# A nanobody against the ribonuclease VapC

The binder covers a mostly helical patch of ribonuclease VapC from Spirochaetales, where aromatic and aliphatic side chains lie among lysines and a nearby arginine. All structures and outcomes here are computed, and none has been measured.

Target sequence: MIIVLDASAGIEVALSREGAEIYERKIEKASKVITSELYKAETANVLWKYAMAGLLSKEEVQKRLKYCDELIDEYIDISENNEEALNEGIRIKHSVYDLLYLVIARRNGAILLTQDKKLKTIAKEIGVEIE

Starting nanobody: QVQLQESGGGLVQPGGSLRLSCAASGSINDNNVLGWYRQAPGKQREPVAISPDEEHSQYAEPVKGRFTISRDNAQNKVYLQMNSLKPEDTAVYYCWLMNELTGESSWGQGTQVTVSS

Here is the predicted structure of the unmutated complex.
């Protein structure tokens, strides 16, 4: 079983939030955990917001960012999927950012792990299995 | 600069509930990180609940499972539902907003919450 982990699910696991246990079980059973290079920027930005808010220290966000990275076995270059994401985005009227994780999942027959309600809706529309 | 005004504070018994409200003078959108902070007498202001976007929230450990932050971008409001209140939750609670594009932040004037028998 191949899994695509988006930034929202990665953060859920890295911060040990209520939803993390389900994702952790899927990750343990997966043969491979993959994601977009976009995941790196998105996870860092979420952690930056928590640091700016003073909820997490600089040391804690650095630790959690490393953990987000350690969940991933392989990063897929945006260039491998951005044309498909663009074509789908035009067809179904969603942004390229929404589609990068989804087209990776579709190309690899993977399950998308996400907390993002918008991504879950789009996944149904294009036939990507979600958790 | 966005102006923030809290309401809903008051006196409540241990185990009780309160819902704090914060009205913003300007638009709240996806570029805004929202939060609630508190300051007990003689202590530093500390974060309580942070909403970095419409889909996510994170809480300080002492309030996890008891407090819930929510936002209503259409009405420019942010809320803090506080359940199972304890005397140690007694503090002035402040609404906070940061624009993530500029790093600029704004604070409300605060609302007193007192948890006492």
């Amino acid at each position: 079983m191949i899994i695509v982990l988006d930034a929202s699910a990665g953060i859920e696991v890295a911060l040990s939030r209520e939803g993390a246990e389900i994702y952790e079980r899927k990750i343990e059973k997966a043969s491979k955990v993959i994601t977009s290079e976009l995941y790196k920027a998105e996870t860092a930005n979420v952690l930056w917001k928590y640091a700016m808010a003073g909820l997490l220290s600089k040391e804690e966000v650095q630790k959690r960012l490393k953990y987000c990275d350690e969940l991933i076995d392989e990063y897929i270059d945006i260039s491998e999927n951005n044309e498909e994401a663009l074509n789908e985005g035009i067809r179904i009227k969603h942004s390229v950012y929404d589609l990068l994780y989804l087209v990776i999942a579709r190309r690899n027959g993977a399950i998308l792990l996400t907390q993002d309600k918008k991504l879950k809706t789009i996944a149904k529309e294009i036939g990507v299995e979600i958790e | 600069q966005v102006q923030l005004q809290e309401s809903g504070g008051g006196l409540v018994q241990p185990g009780g509930s309160l819902r704090l409200s914060c009205a913003a003078s300007g638009s709240i959108n996806d570029n805004n990180v929202l939060g609630w902070y508190r300051q007990a007498p003689g202590k530093q202001r500390e974060p309580v609940a942070i909403s970095p976007d419409e889909e996510h929230s994170q809480y300080a450990e002492p309030v996890k499972g008891r407090f819930t932050i929510s936002r209503d971008n259409a009405q420019n409001k942010v809320y803090l539902q506080m359940n199972s209140l304890k005397p140690e939750d007694t503090a002035v609670y402040y609404c906070w907003l940061m624009n993530e594009l500029t790093g600029e932040s704004s604070w409300g004037q605060g609302t007193q919450v007192t948890v006492s028998s």

Residues are numbered sequentially along each chain, without an antibody numbering scheme. Each step makes one substitution in the running best and is compared with it.

## CDR2 and the surface around target Tyr50

Step 1 changes isoleucine 50 to tryptophan in CDR2, and the predicted effect is negative. Binder Ile50 rests against the target's Tyr50, Ala53 and Leu55. The variant cannot be placed reliably on the target, so its contacts are unknown, though the indole may be too bulky here. The starting design stays.

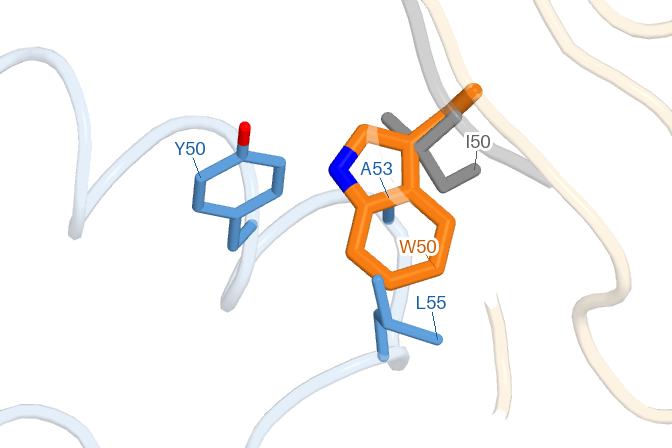
Isoleucine 50 to tryptophan, overlaid on the earlier pose near target Tyr50, Ala53 and Leu55, with the old side chain gray, the new one orange and target residues blue. In every panel, a dashed line is a polar contact in that particular model; the discussion ignores those that don't recur across predictions.

Step 2, proline 52 to leucine, brings a large predicted gain and becomes the running best. Both residues touch target Lys49 and Tyr50 and form a backbone hydrogen bond to Lys49. Elsewhere, binder Trp96 reaches target Met52, while some contacts lapse, including binder Ser57's hydrogen bond to target Arg17. Leucine may fit the surface better or free the backbone, but the contacts alone do not explain so large a change.

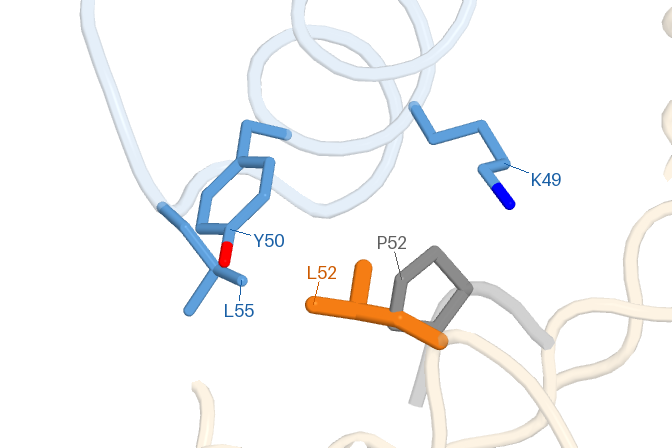
Proline 52 to leucine, with target Lys49, Tyr50 and Leu55.

In step 3, glutamate 55 to aspartate leaves predicted affinity about the same. Glu55 lies against target Lys117 but close to the like charge of target Asp116. The shorter aspartate holds no steady contact, so lost packing and relieved repulsion may cancel. Glu55 stays.

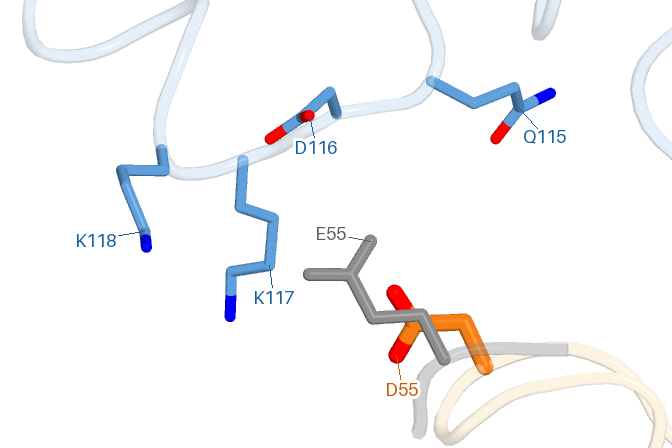
Glutamate 55 to aspartate, with target Gln115, Asp116, Lys117 and Lys118.

Step 4 takes glutamine 58 to glutamate, which scores above the running best and is carried forward. Glu58 keeps the packing on target Tyr50 and Leu55 and adds a hydrogen bond to Tyr50. Binder His56 also gains a hydrogen bond to that tyrosine and settles against target Arg17. A carboxylate is a good acceptor for a tyrosine hydroxyl, which probably contributes.

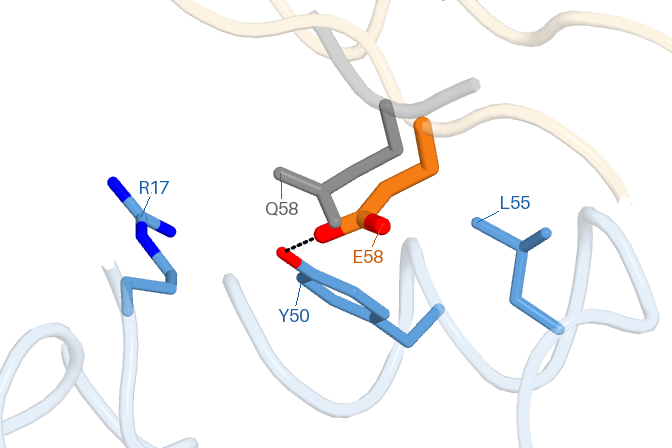
Glutamine 58 to glutamate, with target Arg17, Tyr50 and Leu55.

Serine 57 to threonine, in step 5, has a neutral predicted effect. Neither side chain is in stable contact with the target, so the extra methyl group has little to act on. Ser57 remains.

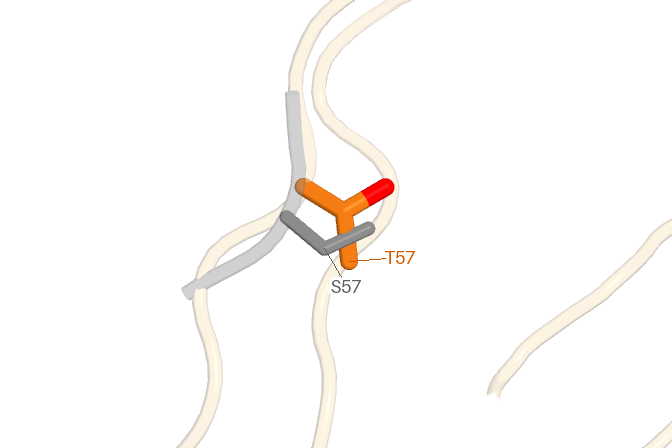
Serine 57 to threonine, with no target residue near enough to draw.

Step 6 repeats glutamate 55 to aspartate, now alongside Glu58, and again scores level with the running best. Glutamate leans on target Lys117, whereas aspartate only grazes Gln115 and Lys117. This packing seems to be worth little, and the substitution is set aside.

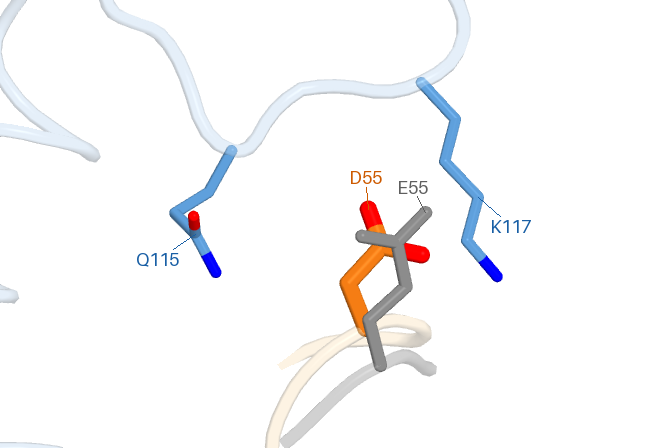
Glutamate 55 to aspartate, with target Gln115 and Lys117.

Step 7, leucine 52 to alanine, gives a predicted loss. Alanine still touches target Lys49 and Tyr50 and keeps the backbone hydrogen bond. However, binder His56 and Glu58 lose their hydrogen bonds to Tyr50, and His56 leaves Arg17. New contacts, including a salt bridge from binder Asp53 to target Lys49, do not compensate. Leucine's bulk may help position the rest of the loop.

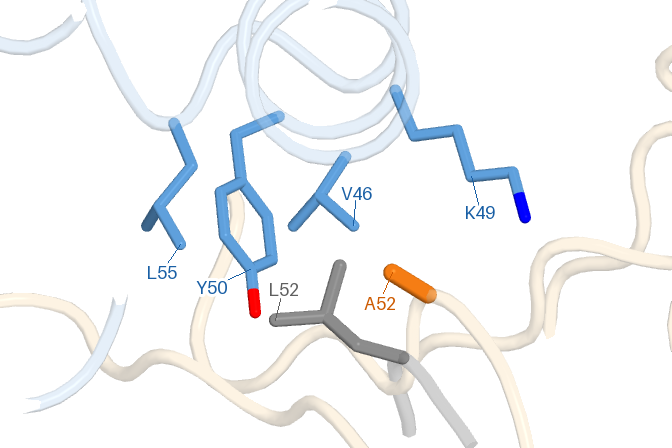
Leucine 52 to alanine, with target Val46, Lys49, Tyr50 and Leu55.

With leucine 52 to glutamine in step 8, predicted affinity is again lower. Glutamine keeps leucine's contacts, reaches target Val46 and adds a hydrogen bond to Lys49, yet His56 and Glu58 lose the same interactions as with alanine. Size alone therefore seems insufficient, and the site appears to prefer a nonpolar side chain. Leu52 stays.

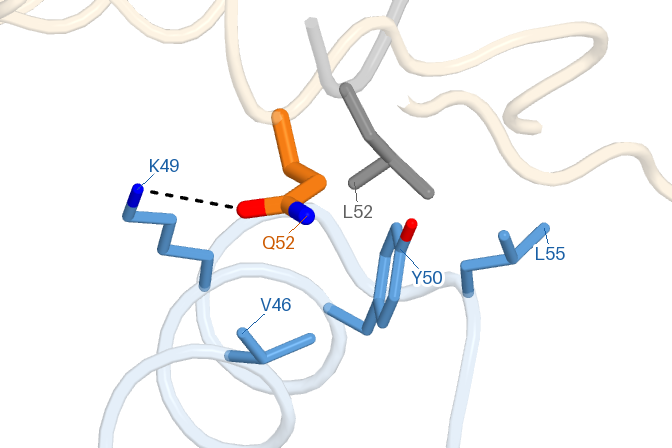
Leucine 52 to glutamine, with target Val46, Lys49, Tyr50 and Leu55.

Step 9 changes glutamate 58 to isoleucine and is inferior by the score. Isoleucine preserves the packing on target Tyr50 and Leu55 but cannot hydrogen bond through its side chain. Binder His56 loses its bond to Tyr50 too, and Leu52 stops packing against target Lys49. As in step 4, the polar tip seems to matter, and Glu58 is retained.

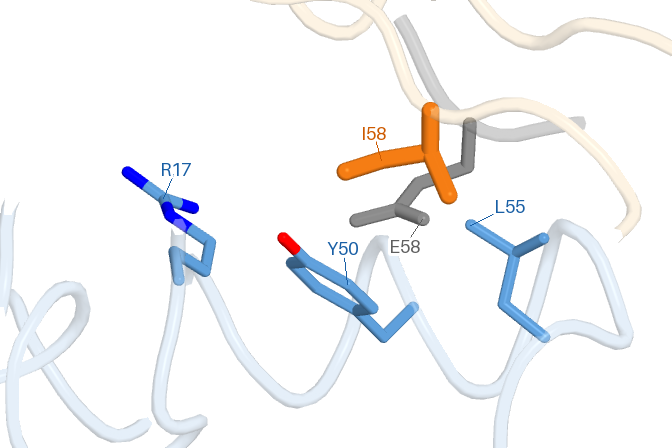
Glutamate 58 to isoleucine, with target Arg17, Tyr50 and Leu55.

## CDR3 and CDR2 on the Trp48 helix and at Arg17

In step 10, glycine 103 to leucine in CDR3 scores below the running best and is dropped. Glycine only brushes target Trp48, and leucine packs against it. Meanwhile, binder Trp96 leaves target Met52, and Lys49 of the target loses both its packing with Glu100 and its backbone bond from Leu52. The added bulk, or the loss of glycine's flexibility, may unsettle the loop.

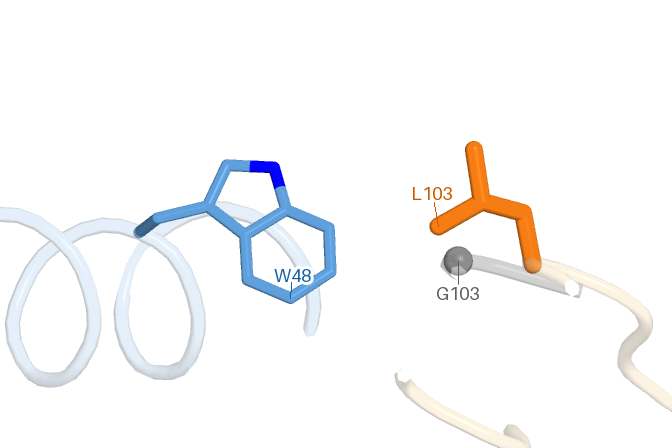
Glycine 103 to leucine, with target Trp48.

Step 11, histidine 56 to tyrosine in CDR2, shows no real predicted change. Both rings lie against target Arg17, but tyrosine hydrogen bonds to Arg17 where histidine bonds to Tyr50. The trade appears even, and His56 stays.

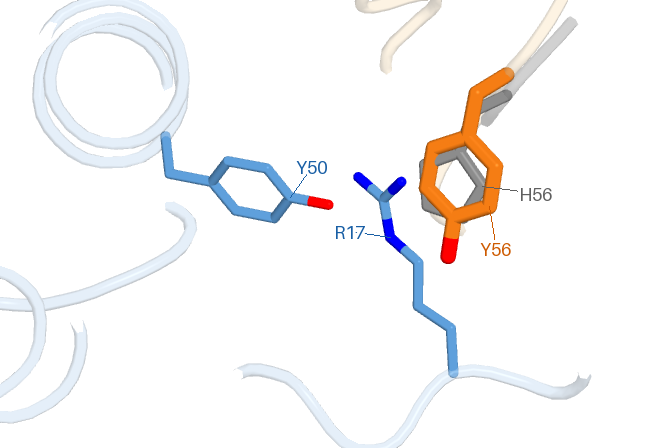
Histidine 56 to tyrosine, with target Arg17 and Tyr50.

For step 12, glutamate 100 to leucine in CDR3, the predicted effect is strongly negative. Glu100 packs against target Lys49 and forms a salt bridge with it. Leucine instead contacts Trp48, Lys49 and Met52, and the pose shifts. Binder Val33 leaves target Lys49, and in the framework Tyr37 loses its hydrogen bond to the Ala53 backbone and Pro47 leaves Leu55. The displacement may cost more than the missing charge. Glu100 is kept.

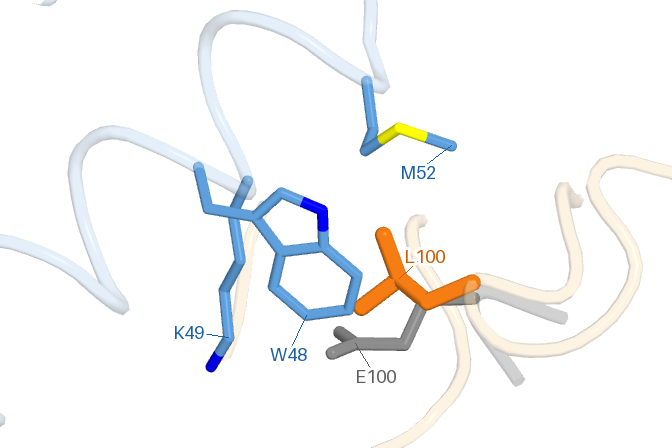
Glutamate 100 to leucine, with the old binder overlaid on the new pose near target Trp48, Lys49 and Met52.

## CDR2 along the helix from Val46 to Ala53

Step 13 tries isoleucine 50 to tryptophan on the current running best, for a large predicted loss. Isoleucine touches target Ala53 and Leu55, whereas tryptophan keeps only Leu55, and binder Leu52 loses its backbone bond to target Lys49. New contacts from binder Glu55 to target Asp116 and Lys117 do not make up for this. With step 1, it suggests a site too tight for an indole, and Ile50 remains.

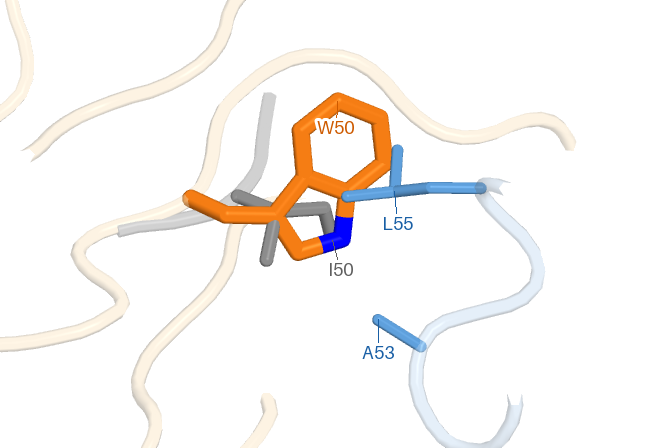
Isoleucine 50 to tryptophan, with target Ala53 and Leu55.

Step 14, leucine 52 to methionine, is on a par with the running best and is not adopted. Methionine keeps the backbone bond and the packing on target Lys49 and Tyr50, and also reaches Leu55. This fits a preference for a sizeable, flexible, nonpolar side chain.

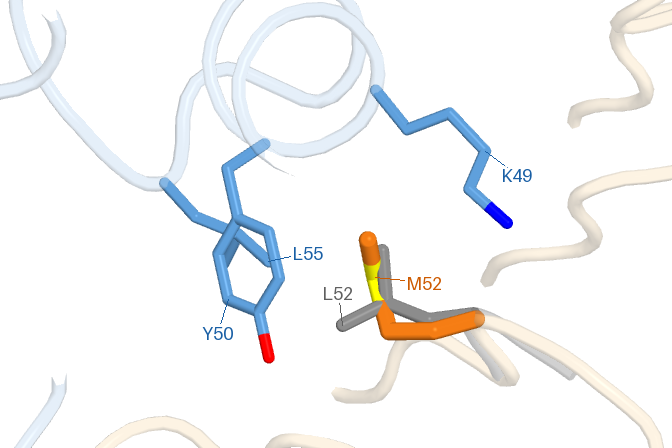
Leucine 52 to methionine, with target Lys49, Tyr50 and Leu55.

In step 15, aspartate 53 to tryptophan gives higher predicted affinity and becomes the running best. Asp53 has no lasting contact, while tryptophan covers target Val46, and binder Glu55 gains a salt bridge to target Lys117. Covering this nonpolar spot plausibly drives the gain, which comes even though target Lys49 loses its backbone bond from Leu52 and its salt bridge and packing with Glu100.

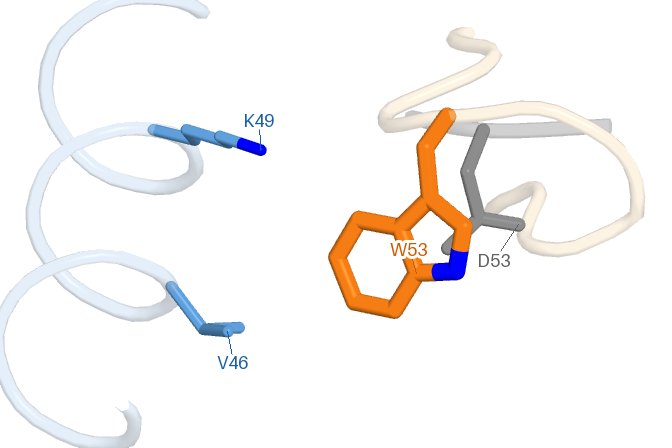
Aspartate 53 to tryptophan, with target Val46 and Lys49.

Step 16 changes histidine 56 to threonine, a predicted loss that is not carried forward. Histidine packs on target Arg17 and hydrogen bonds to Tyr50, while threonine hardly reaches either. Binder Glu100 regains its salt bridge to target Lys49, but this does not compensate. Since tyrosine is tolerated here, the position seems to need the reach of a polar ring.

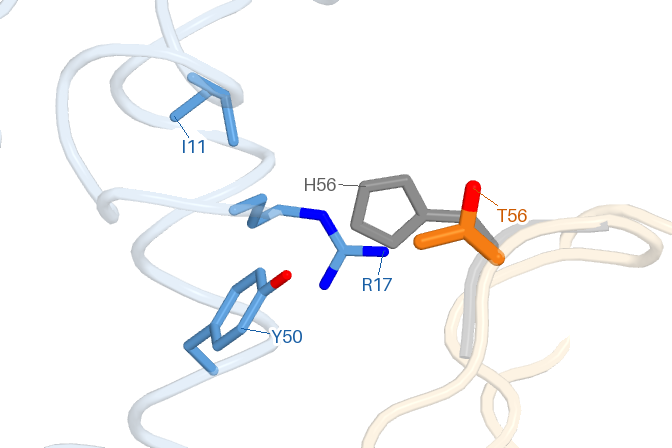
Histidine 56 to threonine, with target Ile11, Arg17 and Tyr50.

## The resulting interface

The overall best is the design from step 15, carrying proline 52 to leucine, aspartate 53 to tryptophan and glutamine 58 to glutamate. It scores far above the start, and its interface is predicted with confidence.

Final nanobody: QVQLQESGGGLVQPGGSLRLSCAASGSINDNNVLGWYRQAPGKQREPVAISLWEEHSEYAEPVKGRFTISRDNAQNKVYLQMNSLKPEDTAVYYCWLMNELTGESSWGQGTQVTVSS

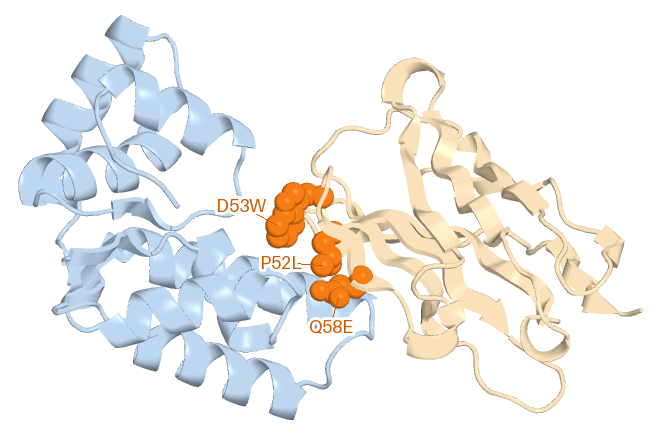
The final complex, with the target pale blue, the binder pale orange and the side chains that differ from the start as orange spheres.

The predictions favor nonpolar cover of the target from Val46 to Leu55. On the binder, that means a compact isoleucine at 50 against Ala53 and Leu55, leucine or methionine at 52 against Lys49 and Tyr50, and tryptophan at 53 over Val46. Binder Val33, Tyr37, Pro47, Trp96 and Met98 complete this surface, though they are untested.

Around target Tyr50 and Arg17, polar partners are favored. Binder position 58 suits glutamate, which hydrogen bonds to Tyr50 and, in the final model, forms a salt bridge with Arg17. Position 56 suits histidine or tyrosine, while 55 and 57 tolerate the conservative changes tried.

The predictions argue against tryptophan at binder position 50, proline, alanine or glutamine at 52, threonine at 56, isoleucine at 58, and leucine at 100 or 103. An extra local contact tends not to help when neighboring interactions are lost or the pose moves, although tryptophan at 53 shows that some such trades can pay.